# Editing a minibinder against a SnoaL-like protein from Sordariales

A phenylalanine on a strand of the target sits amid this binding site, with a proline-rich loop and hydrophobic helical residues on one side and a polar helix face on the other. The target is a SnoaL-like domain-containing protein from Sordariales, possibly just one domain of it. All structures and binding effects described here are computed; none is measured.

Target sequence: MRFFSTLTFAAAASAAAIGTTTIKRNGLDVRVSTEPKKCLCKADVDELVDAYVTILSASAWDPENEKYIHDDFLDVSDSINTLIPPAGLPLGNPIFNKETFIQHQIDQPDNLPVVIEKLGPWNCNGISFVWTATFKKFGGQEEKRVRGITILETAKVGEQWQIKHIDVEFNTINYLLAIGGSITRPGPPPA

Starting binder, 64 residues: SKQTYPPIYDPKRDLIFSIEWHKDEKTGKAYYKLSVYDLKTGKTKEYYLKTFLELLLQFIEYQR

The two are predicted to dock like this:
């Protein structure tokens, strides 16, 4: 419906949008929302951070966790994009959408043993936190501590808060070493 | 279903990397297809990889 079943009164409905009102500001009419904002509370924040940890650390995908993932989900990490040499994937390229993110968790139980180091600032729809993971996989010779920062954009759908967008950046050097890659640091300047 | 990543050019090796994600709807099988086109020879190598981490490892091998 277009939202205006209600448009049964299209004739008269000078169509003040539902949940808005008009105010004057500097001699201009400005439309503002009067709908109550849907905002995270601390319990919602804690639930979504716990869901992030559970999903990333799990040894197997639990289908019940799909409820936390928004249909328009994107996972963005330039730390990951730059792992693909030599030019990297473009900065800002989404690594996963909802379908590929879930399939990744199904197909590779990449137990990224995420431990929350601290909860960062959060607001009405955004959450930030710092985490660590210490691991090695594949050809990695030594466990590496990877520290990262994640920002979640969230949305409430029905009665369920969901993760809509992940921005995550982390120590890409240690991640690369942990999975068996290598780096060459600059040598000393020639004598 | 199918999803495509931007192609990647390696100017040192004169290669073009193309990444696609596929899911066979009949079987539920999913995979990444990595196509490596060699501009010098005109030949393409294809790799079929189950996870994103396996895809990363294949790129690491090309950089060694």
């Amino acid at each position: 419906m277009r939202f205006f079943s209600t448009l049964t009164f299209a004739a008269a409905a000078s169509a003040a949008a539902i949940g808005t009102t008009t105010i004057k500001r500097n001699g201009l009419d400005v439309r503002v929302s009067t709908e109550p904002k849907k905002c995270l509370c601390k319990a919602d924040v804690d639930e979504l951070v716990d869901a992030y940890v559970t999903i990333l650390s799990a040894s197997a995908w639990d289908p019940e966790n799909e409820k936390y993932i928004h249909d328009d989900f994107l996972d963005v990490s330039d730390s990951i994009n730059t792992l693909i040499p030599p030019a990297g994937l473009p900065l800002g390229n989404p690594i996963f959408n909802k379908e590929t993110f879930i399939q990744h968790q199904i197909d590779q139980p990449d137990n990224l043993p995420v431990v929350i180091e601290k909860l960062g600032p959060w607001n009405c729809n955004g959450i930030s936190f710092v985490w660590t993971a210490t691991f090695k996989k594949f050809g990695g010779q030594e466990e590496k501590r990877v520290r990262g920062i994640t920002i979640l954009e969230t949305a409430k759908v029905g009665e369920q808060w969901q993760i809509k967008h992940i921005d995550v950046e982390f120590n890409t050097i240690n991640y690369l070493l942990a999975i068996g890659g290598s780096i060459t640091r600059p040598g000393p300047p020639p004598a | 279903s199918k999803q495509t990543y931007p192609p990647i050019y390696d100017p040192k090796r004169d290669l073009i990397f193309s990444i696609e994600w596929h899911k066979d709807e009949k079987t539920g099988k999913a995979y990444y297809k990595l196509s490596v086109y060699d501009l010098k020879t005109g030949k393409t190598k294809e790799y079929y990889l189950k996870t994103f981490l396996e895809l990363l490892l294949q790129f690491i091998e090309y950089q060694r």

That phenylalanine is target F96, contacted by F52 of the binder's helix. The binder's first two strands follow the target from N97 back to the loop around P86, while its third and fourth face target E99, T100 and Q103. Each design edits the parent, the best binder so far, and is compared with it.

## Q3Y and I8V

Binder Q3, on the first strand, hydrogen-bonds to target N97, and I8, on the second, packs against target I84, P86 and L89. With tyrosine and valine in their places, the modelled interface improves, and both edits carry forward. Y3 lies against target N97 and T100 and hydrogen-bonds to the backbone of P94, while V8 only grazes the loop. The ring's broader surface may explain the gain, but the edits are not separated.

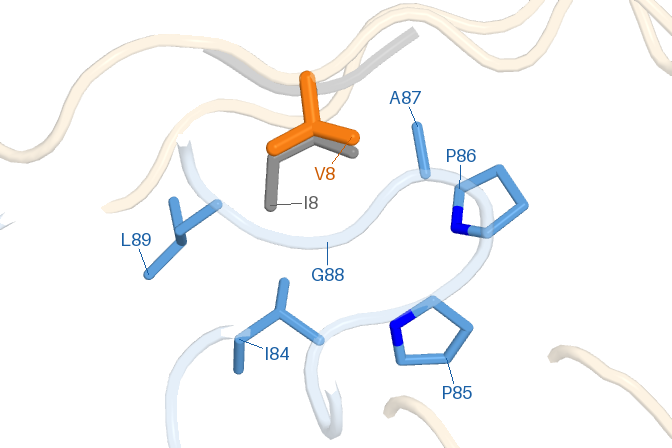
I8V beside target I84 through L89, with the old side chain gray, the new one orange and target residues blue. Throughout, dashed lines are the polar contacts of just the one model drawn; the discussion ignores those that don't recur across predictions.

## F52H

Binder F52 rests on target I80 and F96. Histidine here is predicted to be strongly deleterious, and the parent stays. The binder no longer docks with any confidence. A smaller, polar ring probably suits this hydrophobic patch poorly, since burying its nitrogens costs their hydrogen bonds to water.

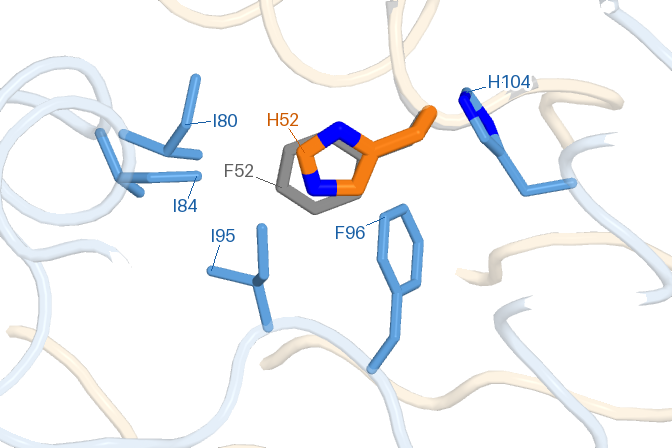
F52H with target I80, I84, I95, F96 and H104.

## Y3F and D10K

Binder Y3 touches target N97 and T100 and bonds to the P94 backbone; D10, on the second strand, lies against target P86. Predicted affinity falls with this pair, so neither is kept. F3 retains the packing without the hydrogen bond, and K10 still meets P86. Binder L53 also loses target Q108, and binder Q63 loses P85. Either the missing hydroxyl or the reversed charge could be responsible.

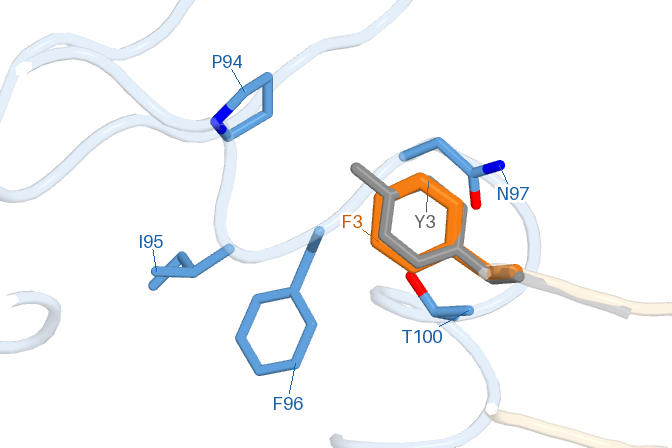
Y3F with target P94, I95, F96, N97 and T100.

## Y3F, L53Y and Q58K

Y3F recurs, with two edits in the binder's helix. L53 packs against target Q108, F138 and I179, whereas Q58 has no consistent partner. The combination is expected to help and becomes the parent. F3 again keeps target N97 and T100, Y53 contacts F138 and I179, and K58 finds no steady partner either. An aromatic neighbor may suit F138, though no edit can be credited alone. The hydroxyl at position 3 appears dispensable, which casts suspicion on D10K in the previous design.

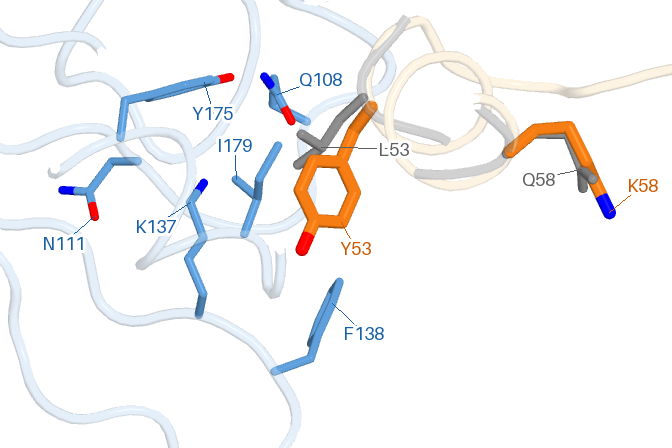
L53Y and Q58K with target Q108, N111, K137, F138, Y175 and I179.

## K23D and F52L

Binder K23, on the third strand, brushes target E99 and Q103, and F52 sits on target I80 and F96. The modelled interface deteriorates sharply, and both edits are dropped. No reliable placement of the binder emerges. Aspartate could repel E99, and leucine could fit the hydrophobic patch less well, but their effects cannot be untangled.

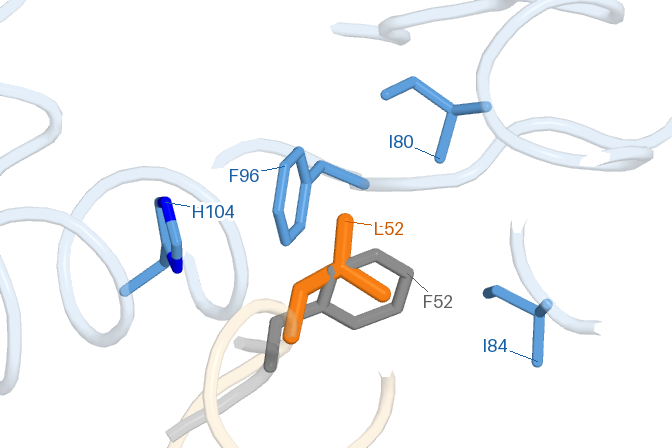
F52L with target I80, I84, F96 and H104.

## W21Y and K23N

Binder W21 spreads across target E99, T100 and Q103, with K23 at the fringe of the same helix face. These edits are expected to hurt badly and are not retained. Y21 keeps E99 and T100 but loses Q103. N23 hydrogen-bonds to E99 and binder F3 gains target F96, yet neither compensates. Tryptophan's larger ring may be needed to cover this surface, and losing a positive charge near E99 may add to the cost.

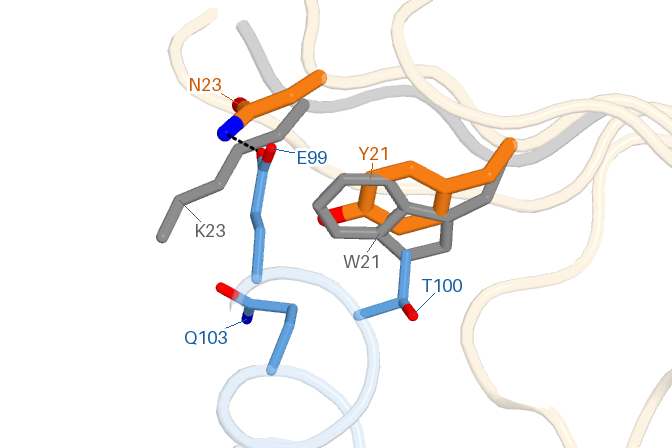
W21Y and K23N with target E99, T100 and Q103.

## F52I and L57I

Both edits put isoleucine in the binder's helix, where F52 contacts target I80 and F96 and L57 skims target I179. The pair is predicted to be neutral, leaving the parent in place. I52 keeps F96 but loses I80, and I57 remains peripheral. Binder L56 gains target Y175 and binder I60 gains G180, perhaps offsetting the loss. An aromatic ring at position 52 thus seems not to be essential, at least alongside L57I.

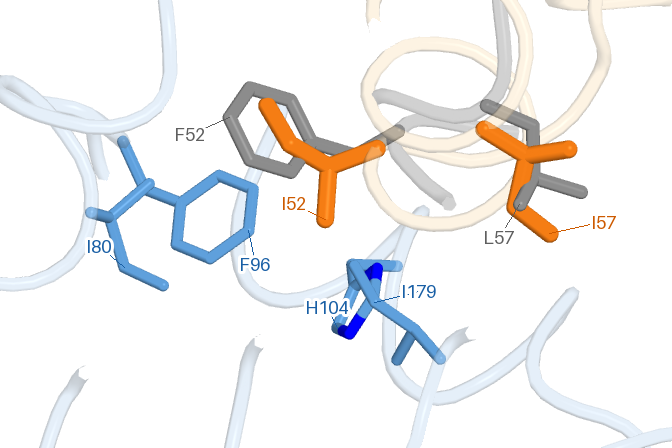
F52I and L57I with target I80, F96, H104 and I179.

## F3I and Y9M

Binder F3 lies on target N97 and T100, and Y9, on the second strand, grazes target P86. Predicted affinity falls, and the parent is unchanged. I3 hardly reaches either partner, and M9 only brushes target A87. Binder Y5 also loses its packing on target L89 and I95. A short, branched side chain at position 3 may seat the first strand less well, though Y9M could contribute.

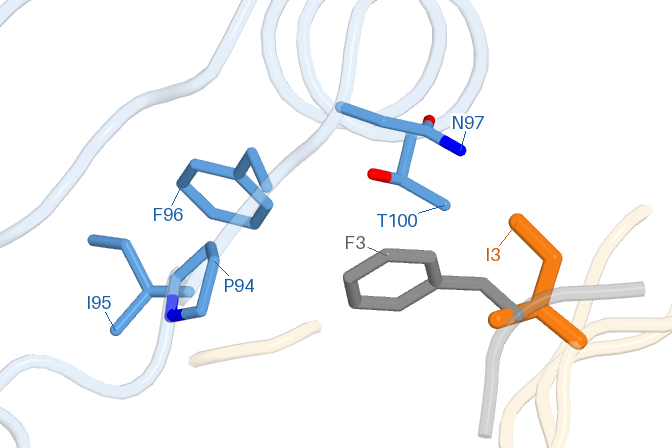
F3I with target P94, I95, F96, N97 and T100.

## H22Q and A30S

Binder H22, on the third strand, has no lasting target contact, while A30, on the fourth, touches target Q103. Together the edits are predicted to be beneficial, and both join the parent. Q22 still lacks a partner, S30 stays against Q103, and binder F3 gains target F96. Serine may suit the polar surroundings, but the contacts offer little explanation.

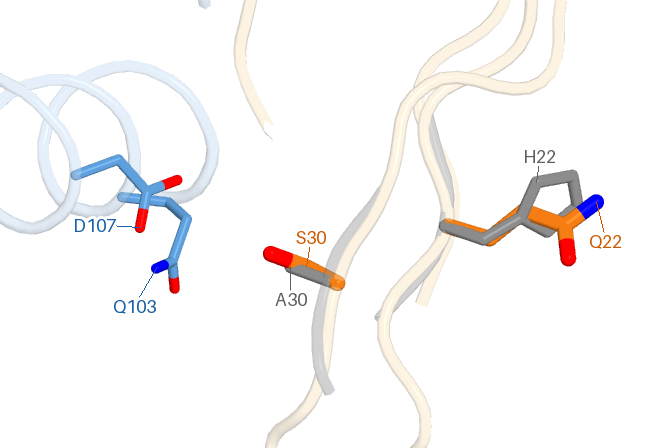
A30S and H22Q with target Q103 and D107.

## I19Y and W21M

On the binder's third strand, I19 makes glancing contact with target I84, and W21 covers target E99, T100 and Q103. Predicted affinity falls steeply, so the pair is discarded. Y19 packs against I84, and M21 trades E99 for H104. Binder S30 gains hydrogen bonds to target D107 and binder T51 reaches Q108, but binder S1 loses its bond to E99 and binder P6 leaves target P90. The binder may be shifting without its broad tryptophan, or making room for the bulkier Y19.

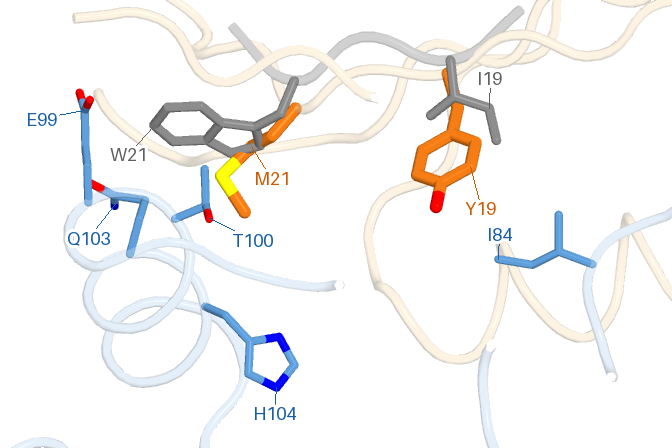
W21M and I19Y with target I84, E99, T100, Q103 and H104.

## D10F and W21Y

Binder D10 rests against target P86, and W21 against target E99, T100 and Q103. Again the modelled interface deteriorates severely, and the parent stands. F10 keeps P86, but Y21 holds only T100. Binder T51 gains a hydrogen bond to target Q108, binder Y53 swaps I179 for H104, and binder K50 loses a salt bridge to D107. Replacing W21 is the common thread in these large losses and the likeliest cause, although it is never tested alone.

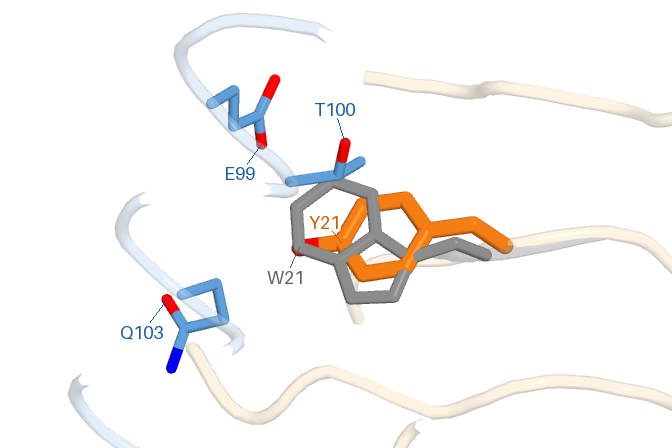
W21Y with target E99, T100 and Q103.

## S30Q

Binder S30 touches target Q103. Glutamine is expected to help, and this design becomes the parent. Q30 packs against the same residue, and the other changes lie elsewhere. Binder R13 and F17 reach target P86 as D10 moves to A87, while binder K50 loses its salt bridge to D107 and Y53 leaves I179. The longer polar side chain may fit Q103 better and slightly reseat the binder. The gain belongs to this edit, but its mechanism is uncertain.

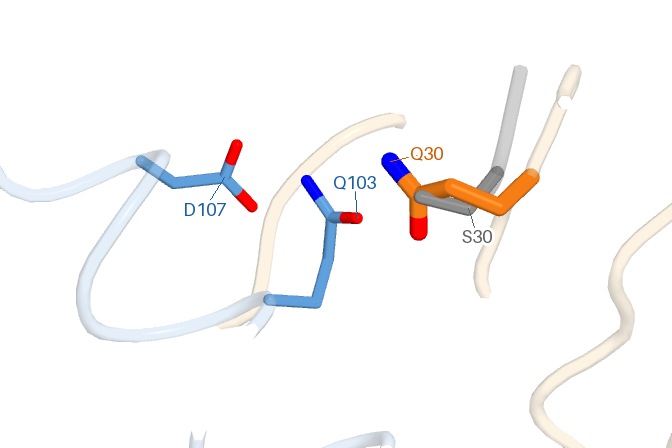
S30Q with target Q103 and D107.

## F3Y, F52L and Y53F

Binder F3 now spans target P94 through N97 and T100. F52 contacts target I80, I84, F96 and H104, and Y53 contacts H104, Q108, P109 and F138. The three edits are predicted to be highly deleterious, and none is kept. The binder's position becomes too uncertain to assign contacts. Tyrosine at position 3 served in an earlier parent, so F52L, shared with another large loss, is the main suspect. Removing the Y53 hydroxyl may also matter.

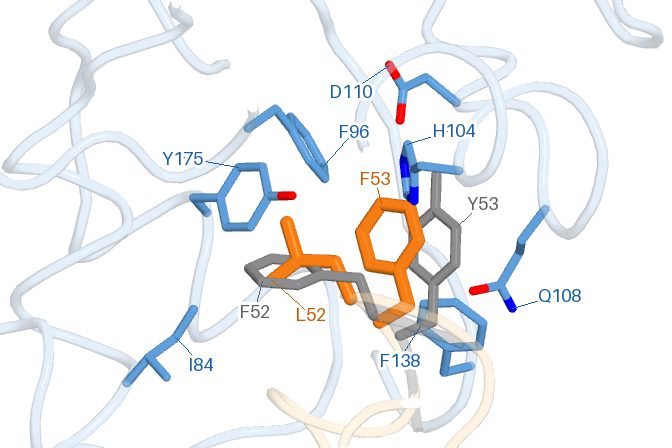
Y53F and F52L with target I84, F96, H104, Q108, D110, F138 and Y175.

## P6G, K50R and L56F

In the binder's loops, P6 packs against target P90 and N93, and K50 grazes target D107. L56, in the helix, meets target I84 and I179. This set is expected to hurt greatly, and the parent remains. No dependable bound arrangement is found. Glycine could loosen the loop and phenylalanine could crowd the space between the target's isoleucines, but no edit is isolated.

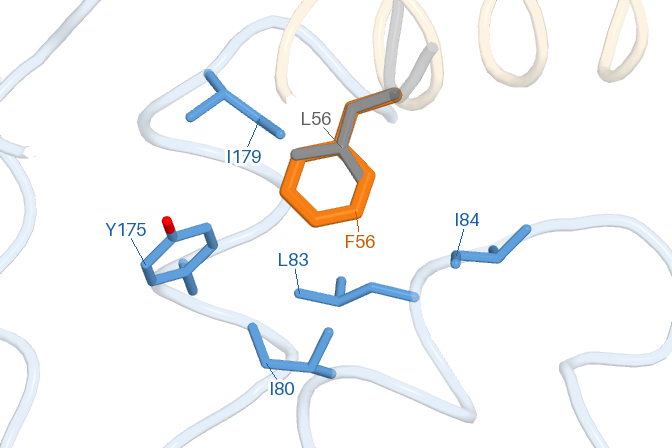
L56F with target I80, L83, I84, Y175 and I179.

## F3L

Binder F3 covers target P94, I95, F96, N97 and T100. With leucine, predicted affinity falls, and phenylalanine stays. L3 retains only T100, while binder P6 loses target N93 and binder L56 loses I179. Together with the isoleucine result, this suggests that the position needs a ring's reach and flat face as well as hydrophobicity.

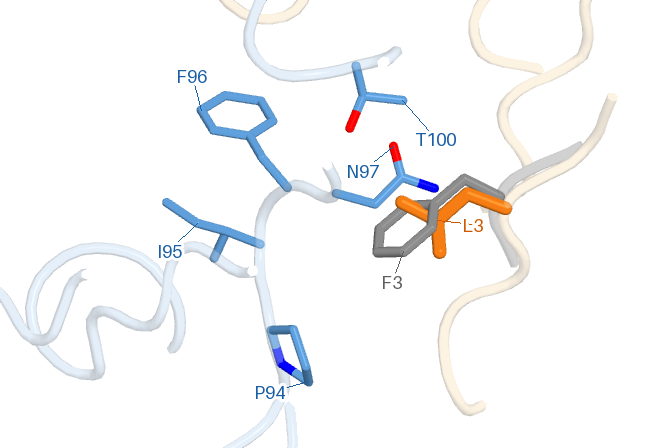
F3L with target P94, I95, F96, N97 and T100.

## Y5M

Binder Y5, on the first strand, packs against target L89 and I95 and hydrogen-bonds to the I95 backbone. Methionine is predicted to be deleterious and is not adopted. M5 keeps only L89, and binder P6 loses target N93. Tyrosine probably suits this spot by combining hydrophobic packing with a polar anchor to the target's strand.

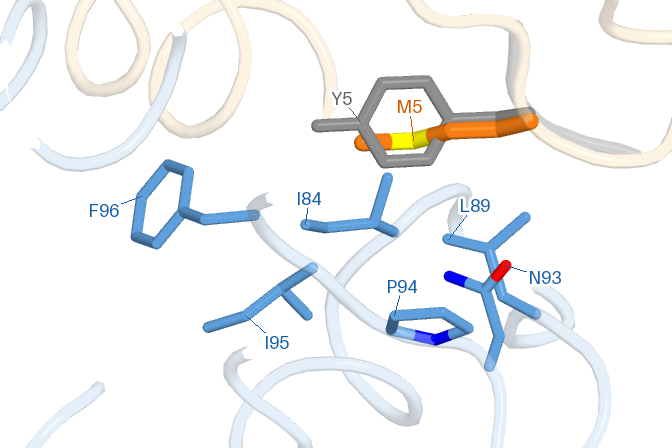
Y5M with target I84, L89, N93, P94, I95 and F96.

## What the target asks of a binder

The best design is the one made by S30Q, carrying Q3F, I8V, H22Q, A30Q, L53Y and Q58K relative to the start. Its modelled interface is confident and greatly improved over that of the starting binder.

Final sequence: SKFTYPPVYDPKRDLIFSIEWQKDEKTGKQYYKLSVYDLKTGKTKEYYLKTFYELLLKFIEYQR

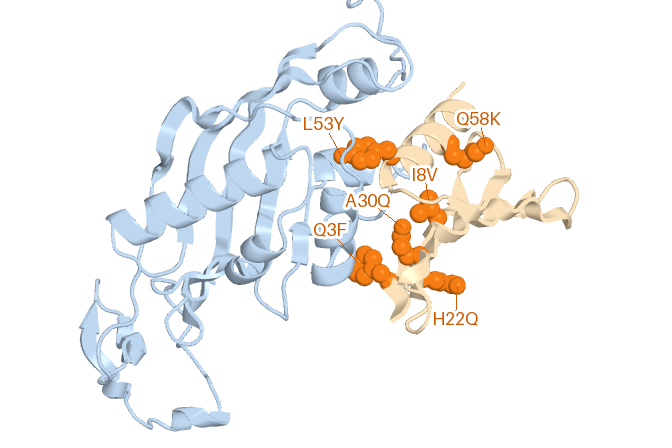
The final complex, with the target pale blue, the binder pale orange and side chains that differ from the start as orange spheres.

The predictions favor aromatic rings along the target's strand: phenylalanine or tyrosine at binder position 3, over N97 and T100, and tyrosine at position 5, against L89 and I95. On the polar helix face they favor glutamine at binder position 30 beside Q103 and, on less direct evidence, tryptophan at 21 over E99 and T100. Binder K23 ends in a salt bridge with target E99.

The binder's helix supplies the hydrophobic center. Phenylalanine at position 52 is the best-supported choice against target I80, I84 and F96, with isoleucine tolerated alongside L57I. Binder Y53 meets target F138, L56 and I60 meet I179, and F59 and F17 cover P85 and P86, though their individual contributions are untested.

The clearest edits to avoid, each predicted to hurt alone, are F52H, F3L and Y5M. The predictions also disfavor F52L and replacements of W21, K23, D10, P6 or L56, but only in combination with other edits. New hydrogen bonds around the rim do not appear to make up for lost packing by the large side chains.